Side-chain variants of a minibinder against secondary thiamine-phosphate synthase enzyme

A tryptophan on a helix of the target, secondary thiamine-phosphate synthase enzyme, was the most distinctive residue of the site examined here. The site also took in neighbouring strands and loops, which carried a second tryptophan, a pair of alanines and several charged residues. The binder was a helical protein of 84 residues, and each step altered the best design so far. All structures and effects on binding described here were computed, and none was measured.

Target sequence: MSLFTFELRSSQREELIDVTERVWAAVSRSGVTDGLCCLWVPHTTAAVCVNEAADPSVARDILDYLRQAVPQRGDYRHLEGNSDAHIKSTLVGAAETIPVQAGKLVLGTWQGIFFCEFDGPRTRRLHVKVTAG

Starting binder sequence: SSEKERERENLEMFPDKHEAVLMAFKEFLERYKRFLKEAKKKLKKDPGNKELQKNVKRYKFRVKVFKKLIKMAKKAIREAKAAQ

Here is the predicted structure of the unmutated complex.
């Protein structure tokens, strides 16, 4: 079993960063042909999701909706001014699990893996755990 | 040294991993070919769309990069076998 950790730099307060190539590289280096690829975001203001990568407007639509639904300014109790980022992180989630079969990530035709930044710019980490099974 | 030279050095340093890396590069080539085909289809429906124009250019570039990476990986595999 192998654990890989990537550092990512976000350039905006909110952005979806396509990390599909990095995750596939981790799967390739792990030597696991059949099993699970587990993604973990060790941050309370960031997240990970699987969604369409072929059309960048989808990621933009996702961010636009989250901004509308959870505004940065609001009547929040958290004093650091980033309650919206914490809520968005909870709504999207910090983990993804993707099957590995025949040495490949089992992704649909248009699916990509996105690291979701909600409180950038920052240096962030993404953990990729690949296990046989 | 460039990013491409560093990638070549990585391939040469781990010869027993070249086959897995080659497989990943081939999968990315096919992925970006699919994305390019879809982006071109959408651009035909909206030719003046600058976002779609940029998207087509992005995927053309990714296709080109992975074609080069596949050639480099195949060469590294041949050279590793010849050195045995």
């Amino acid at each position: 079993m192998s654990l890989f950790t990537f550092e990512l730099r976000s350039s905006q307060r909110e952005e979806l960063i396509d990390v599909t190539e990095r995750v596939w590289a981790a799967v390739s280096r792990s030597g696991v042909t059949d099993g699970l690829c587990c993604l973990w975001v060790p941050h309370t203001t960031a997240a990970v999701c699987v969604n369409e990568a072929a059309d960048p407007s989808v990621a933009r639509d996702i961010l636009d909706y989250l901004r509308q639904a959870v505004p940065q300014r609001g009547d929040y109790r958290h004093l650091e001014g980033n309650s919206d980022a914490h809520i968005k992180s909870t709504l999207v989630g910090a983990a993804e699990t993707i099957p590995v079969q025949a040495g490949k990530l089992v992704l649909g035709t248009w699916q990509g893996i996105f690291f979701c930044e909600f409180d950038g710019p920052r240096t962030r980490r993404l953990h990729v755990k690949v296990t046989a099974g | 040294s460039s990013e491409k030279e560093r990638e070549r050095e990585n391939l040469e340093m781990f010869p027993d991993k070249h086959e897995a890396v080659l497989m990943a590069f081939k999968e990315f080539l096919e992925r970006y070919k699919r994305f390019l085909k879809e982006a071109k289809k959408k651009l035909k429906k909206d030719p003046g769309n600058k976002e779609l124009q940029k998207n087509v250019k992005r995927y053309k570039f990714r296709v080109k990069v992975f074609k080069k990476l596949i050639k480099m990986a195949k060469k590294a595999i041949r050279e590793a076998k010849a050195a045995q």

The first step was E27Y, in the binder's second helix, where the glutamate lay against target W24 and formed a salt bridge with target K104. The edit was expected to enhance affinity and was carried forward. The tyrosine kept the contact with W24 but not with K104, and binder Y59 ceased to rest against target A54. An aromatic ring beside the tryptophan was probably worth more than the lost charge pair.

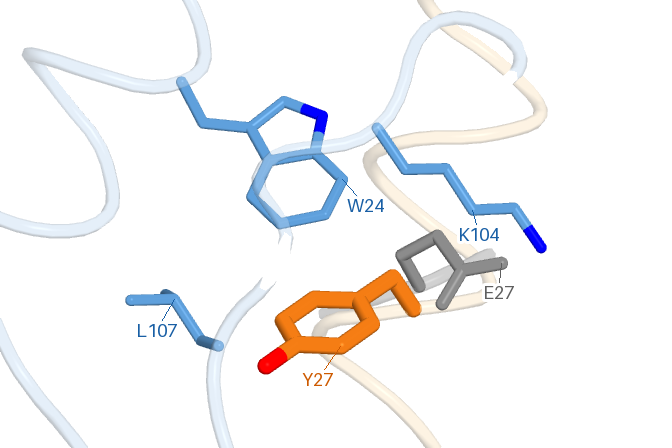
E27Y with the old side chain in gray, the new one in orange, and target W24, K104 and L107 in blue. Dashes in these pictures mark polar contacts in a single prediction; the text follows the consensus of the predictions, so the two can differ.

Y27W then enlarged the ring that lay against target W24. Predicted affinity stayed about the same, and the tyrosine was retained. The tryptophan reached target L107 as well as W24, and binder R34 gained a hydrogen bond to target T109. A single ring apparently already supplied most of what this position could offer.

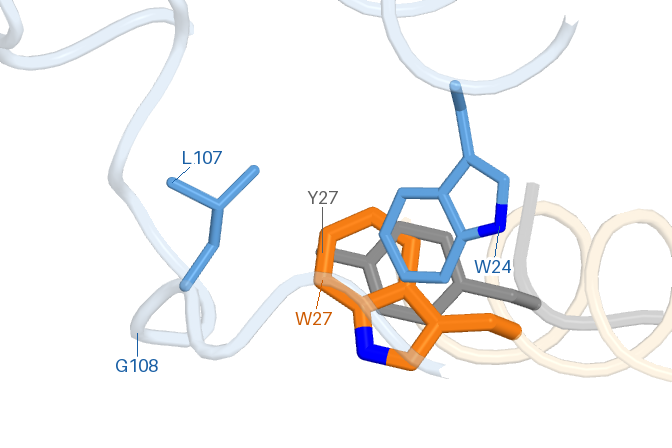
Y27W shown with target W24, L107 and G108.

Further along the second helix, K42H replaced a lysine that formed a salt bridge with target D55. This was expected to reduce affinity, so the lysine stayed. The variant could not be placed reliably on the target, leaving its contacts unknown. Histidine is shorter and mostly uncharged at neutral pH, which plausibly made it a poorer partner for the aspartate.

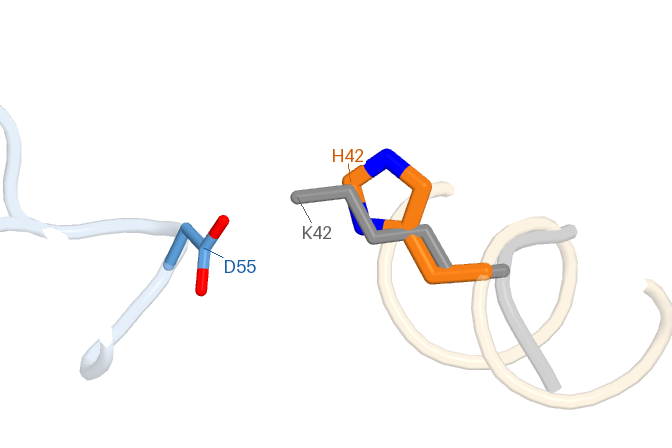
K42H shown with target D55.

F35I altered a phenylalanine that nestled against A53, A54 and W110 in the target's loops. A large reduction in affinity was predicted, and the edit was dropped. No dependable model of the complex emerged. The shorter, branched isoleucine probably could not span the alanines and the tryptophan as the flat ring had.

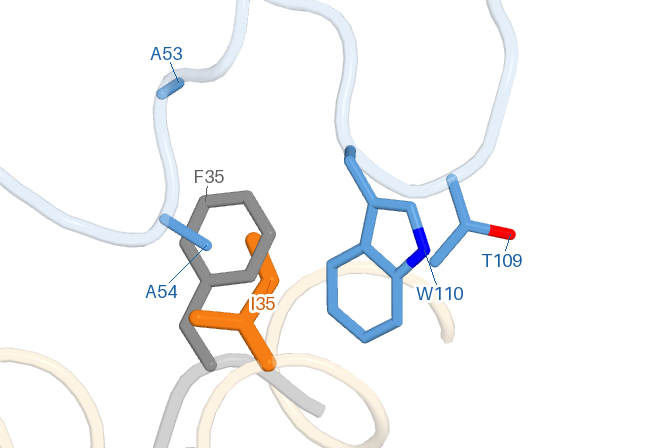
F35I among target A53, A54, T109 and W110.

In the binder's first helix, N10I replaced an asparagine that had no lasting contact with the target. The isoleucine was expected to enhance affinity and was adopted. It only grazed target E21, but binder M13 gained contact with target R22 and binder F14 with target W24, while the salt bridge to E21 passed from binder R62 to R6. The benefit may have been indirect, with a more hydrophobic residue settling the first helix against the target.

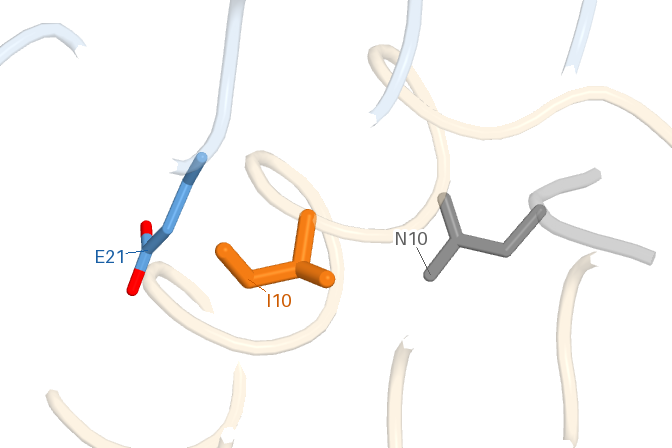
N10I near target E21, with the old binder laid onto the new pose.

E51K reversed the charge of a third-helix glutamate that formed a salt bridge with target R60. Little change in affinity was expected, and the glutamate remained. The lysine put a positive charge close to R60 without evident cost, which suggested that this pairing mattered little, perhaps because water screened it.

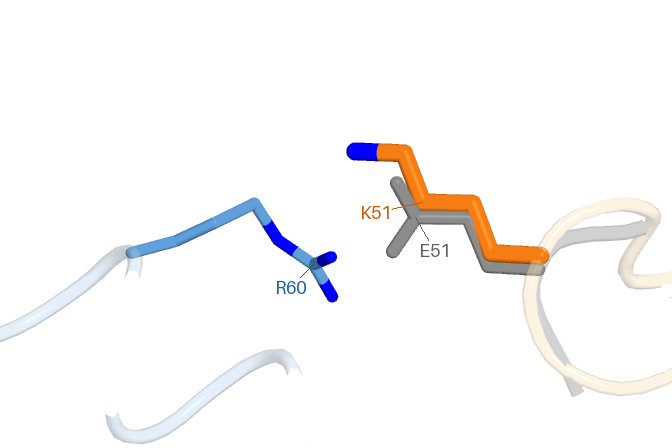
E51K shown with target R60.

The next step combined two edits, E38A/Y59Q. Binder E38 had rested against target W110, and binder Y59 had made hydrogen bonds to the backbone of target A53 and A54. Together the edits were expected to enhance affinity, and both entered the best design so far. A38 still met W110, whereas Q59 only brushed A54. Alanine favours helices and may have spared the tryptophan a charged neighbour, but neither edit was tried alone, so neither could be credited.

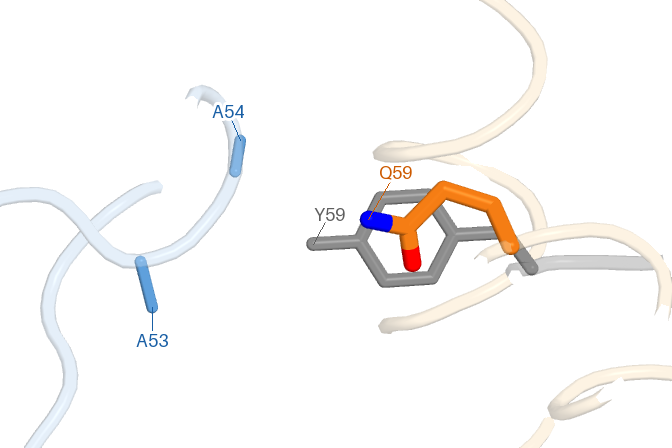
Y59Q, one edit of the pair, with target A53 and A54.

F28N put a small polar residue in place of a second-helix ring that lay across target T20, E21 and W24. Predicted affinity fell sharply, and the phenylalanine was kept. The asparagine touched only W24, and binder M13 lost its contact with E21. The amide probably left uncovered much of the nonpolar surface that the ring had buried on the target helix.

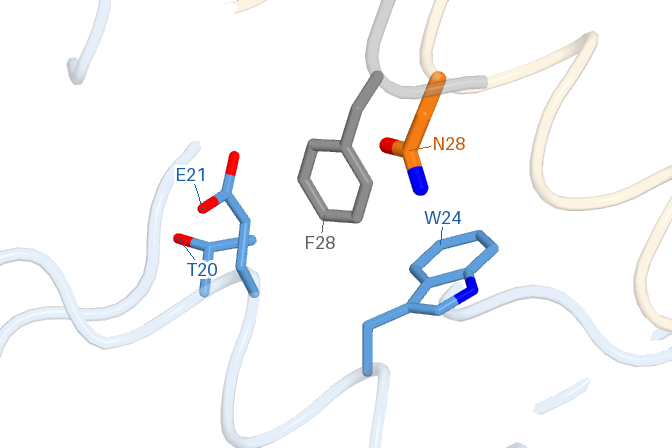
F28N facing target T20, E21 and W24.

H18N changed a residue in the loop between the binder's first two helices, where the histidine made no persistent target contact. An enhancement of affinity was expected, and the edit was carried forward. The asparagine made no persistent contact either, so the interface did not explain the result. An effect on the loop's own conformation was one possibility.

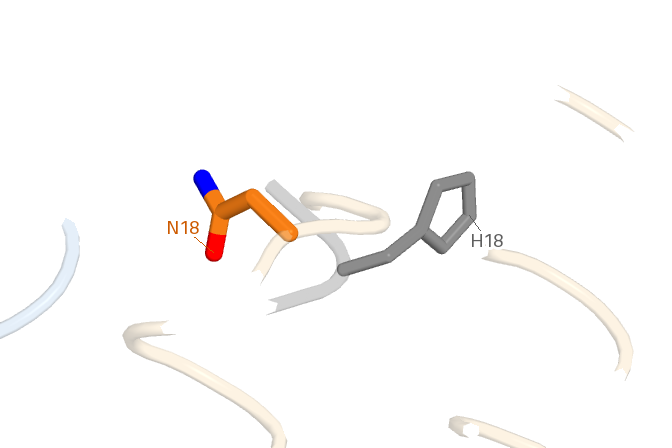
H18N in the binder loop, with no target residue close enough to be drawn.

In the third helix, N55S shortened an asparagine that hydrogen-bonded to the backbone of target A54 and leaned on target P56. Expected affinity was essentially unchanged, and the edit was not taken up. The serine only skimmed both residues, implying that the asparagine's contacts contributed little net benefit.

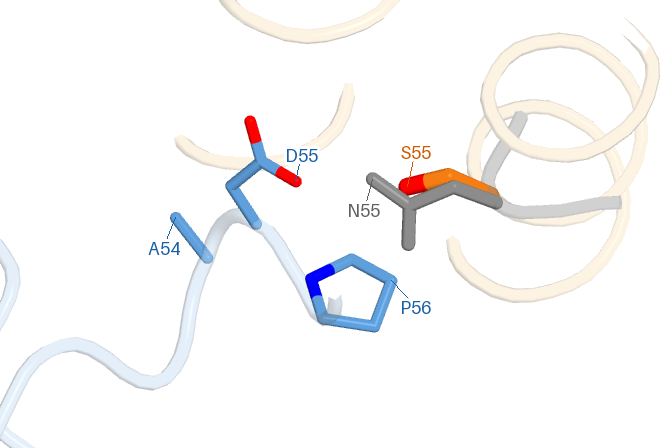
N55S beside target A54, D55 and P56.

R34P/N55Y replaced the same asparagine together with a second-helix arginine that by then only lightly touched target T109 and W110. The pair was expected to reduce affinity greatly and was discarded. P34 met W110, while binder Y55 hydrogen-bonded to the backbone of target A53 and A54 and lay against A54 and P56. Binder K42 and E51 gained close contact with target D55 and P56, respectively, but binder A38 lost W110. Proline lacks the backbone amide hydrogen that a helix relies on, so distortion may have outweighed the added contacts, although the two edits were not separated.

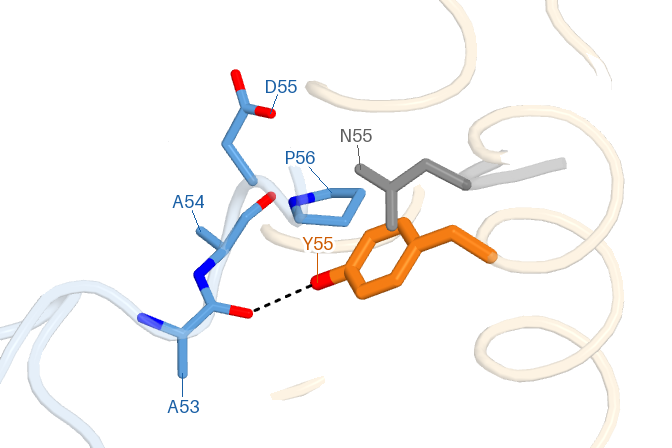
N55Y, one edit of the pair, with target A53, A54, D55 and P56.

K42E reversed the charge of the lysine paired with target D55. The calculation pointed to reduced affinity, and the lysine was again retained. The glutamate held no stable contact with the target. Taken with the histidine variant, this suggested that the position needed a positive charge within reach of the aspartate, unlike the more forgiving salt bridge at binder position 51.

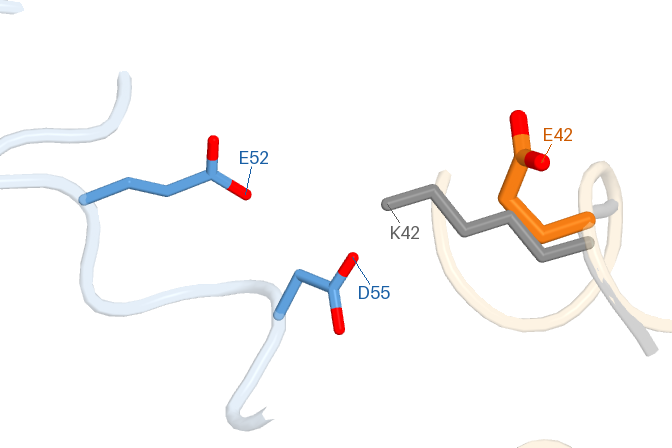
K42E shown with target E52 and D55.

Y27L exchanged the ring lying against target W24 for an aliphatic side chain. It was expected to reduce affinity and was set aside. The leucine touched target W24 and K104, but binder P15 lost contact with target R29, and binder M23 with K104. Since tyrosine and tryptophan had fared alike, and glutamate and leucine less well, the position seemed to favour an aromatic face over hydrophobicity alone.

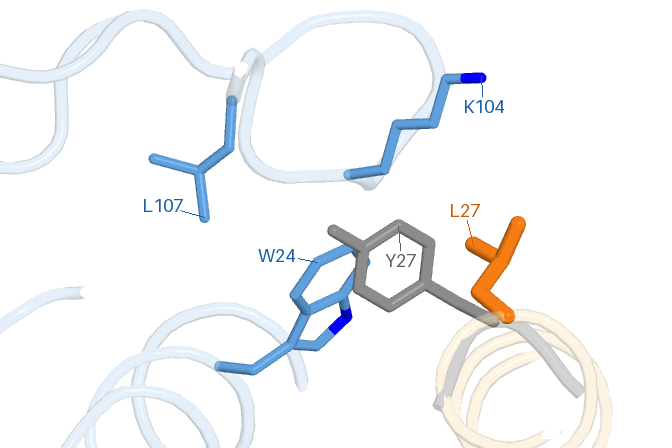
Y27L beside target W24, K104 and L107.

F35K introduced a charge where the phenylalanine met target A53, A54 and W110. Affinity was expected to drop steeply, and F35 stayed. As with isoleucine, the bound arrangement was too uncertain for contacts to be read. Similar results from a charged and a nonpolar replacement suggested that the ring's size and shape mattered.

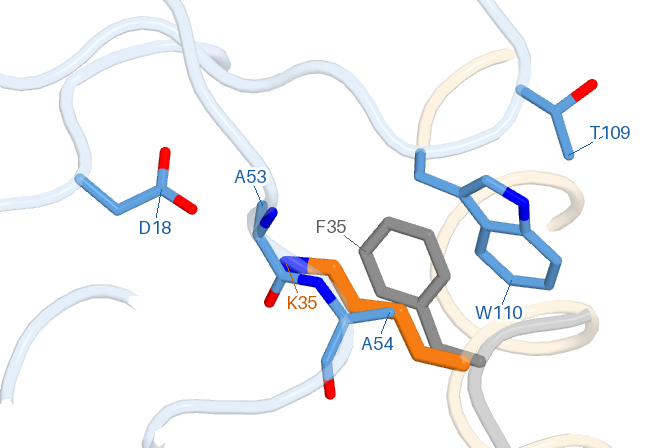
F35K laid onto the earlier design's pose, with target D18, A53, A54, T109 and W110.

F28L substituted a smaller hydrophobic residue for the ring spanning target T20, E21 and W24. A reduction in affinity was predicted, and the edit was not kept. The leucine retained only the contact with E21. The penalty was milder than for asparagine, so nonpolar character probably recovered part of the ring's contribution, though not its reach.

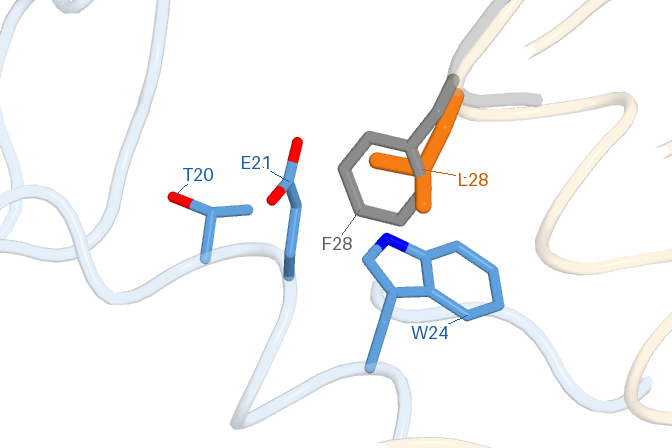
F28L facing target T20, E21 and W24.

R34F replaced the arginine that grazed target T109 and W110. No appreciable shift in affinity was expected, and the arginine remained. The phenylalanine sat more closely against both residues, and binder Q59 gained a hydrogen bond to the backbone of target A54, but binder F35 lost contact with W110. The adjacent rings may have competed for that tryptophan, cancelling any gain.

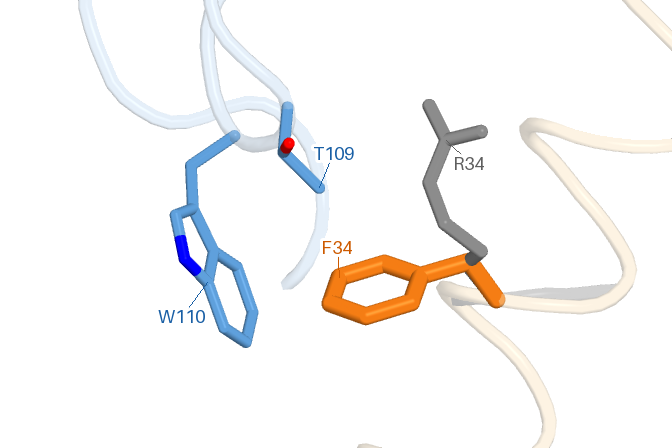
R34F beside target T109 and W110.

E51F put an aromatic ring in place of the glutamate paired with target R60. Predicted affinity held roughly level, leaving the best design so far unaltered. The ring lay along target P56, S57 and R60. Acidic, basic and aromatic residues had all fared similarly here, as might be expected of a peripheral position.

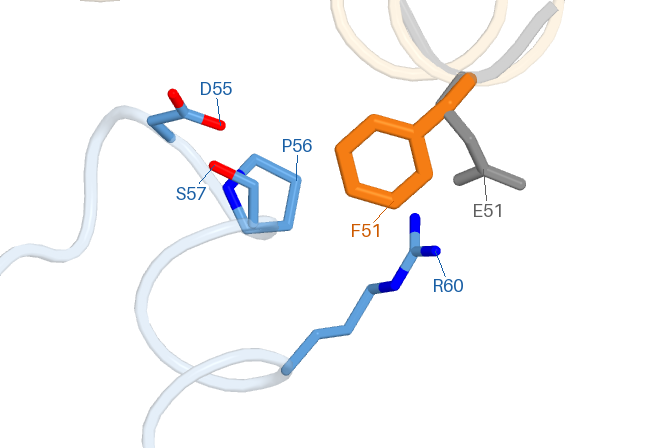
E51F shown with target D55, P56, S57 and R60.

The best design overall carried N10I/H18N/E27Y/E38A/Y59Q. Together these edits were expected to enhance affinity greatly over the start, and the interface was predicted with confidence.

Final binder sequence: SSEKEREREILEMFPDKNEAVLMAFKYFLERYKRFLKAAKKKLKKDPGNKELQKNVKRQKFRVKVFKKLIKMAKKAIREAKAAQ

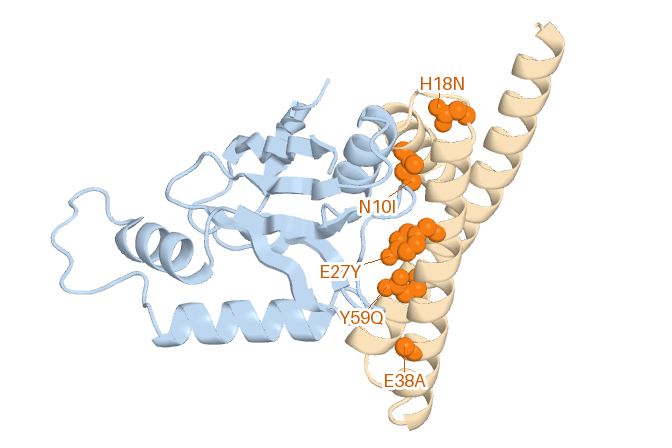
The whole final complex, with the target in pale blue, the binder in pale orange and the side chains that differ from the start as orange spheres.

The predictions favoured an interface carried by aromatic residues on the binder's second helix: tyrosine or tryptophan at position 27 against target W24, phenylalanine at 28 across target T20, E21 and W24, and phenylalanine at 35 against target A53, A54 and W110. They also favoured lysine at 42 opposite target D55. Around this core, they preferred isoleucine at binder position 10, asparagine at 18, and alanine at 38 together with glutamine at 59. Binder position 51 tolerated very different side chains, 55 accepted serine and 34 accepted phenylalanine, all without a clear predicted gain. The changes to avoid, on these predictions, were replacing the core rings with non-aromatic side chains, removing the positive charge at 42 and, less certainly because it was tried only alongside N55Y, placing a proline within the second helix.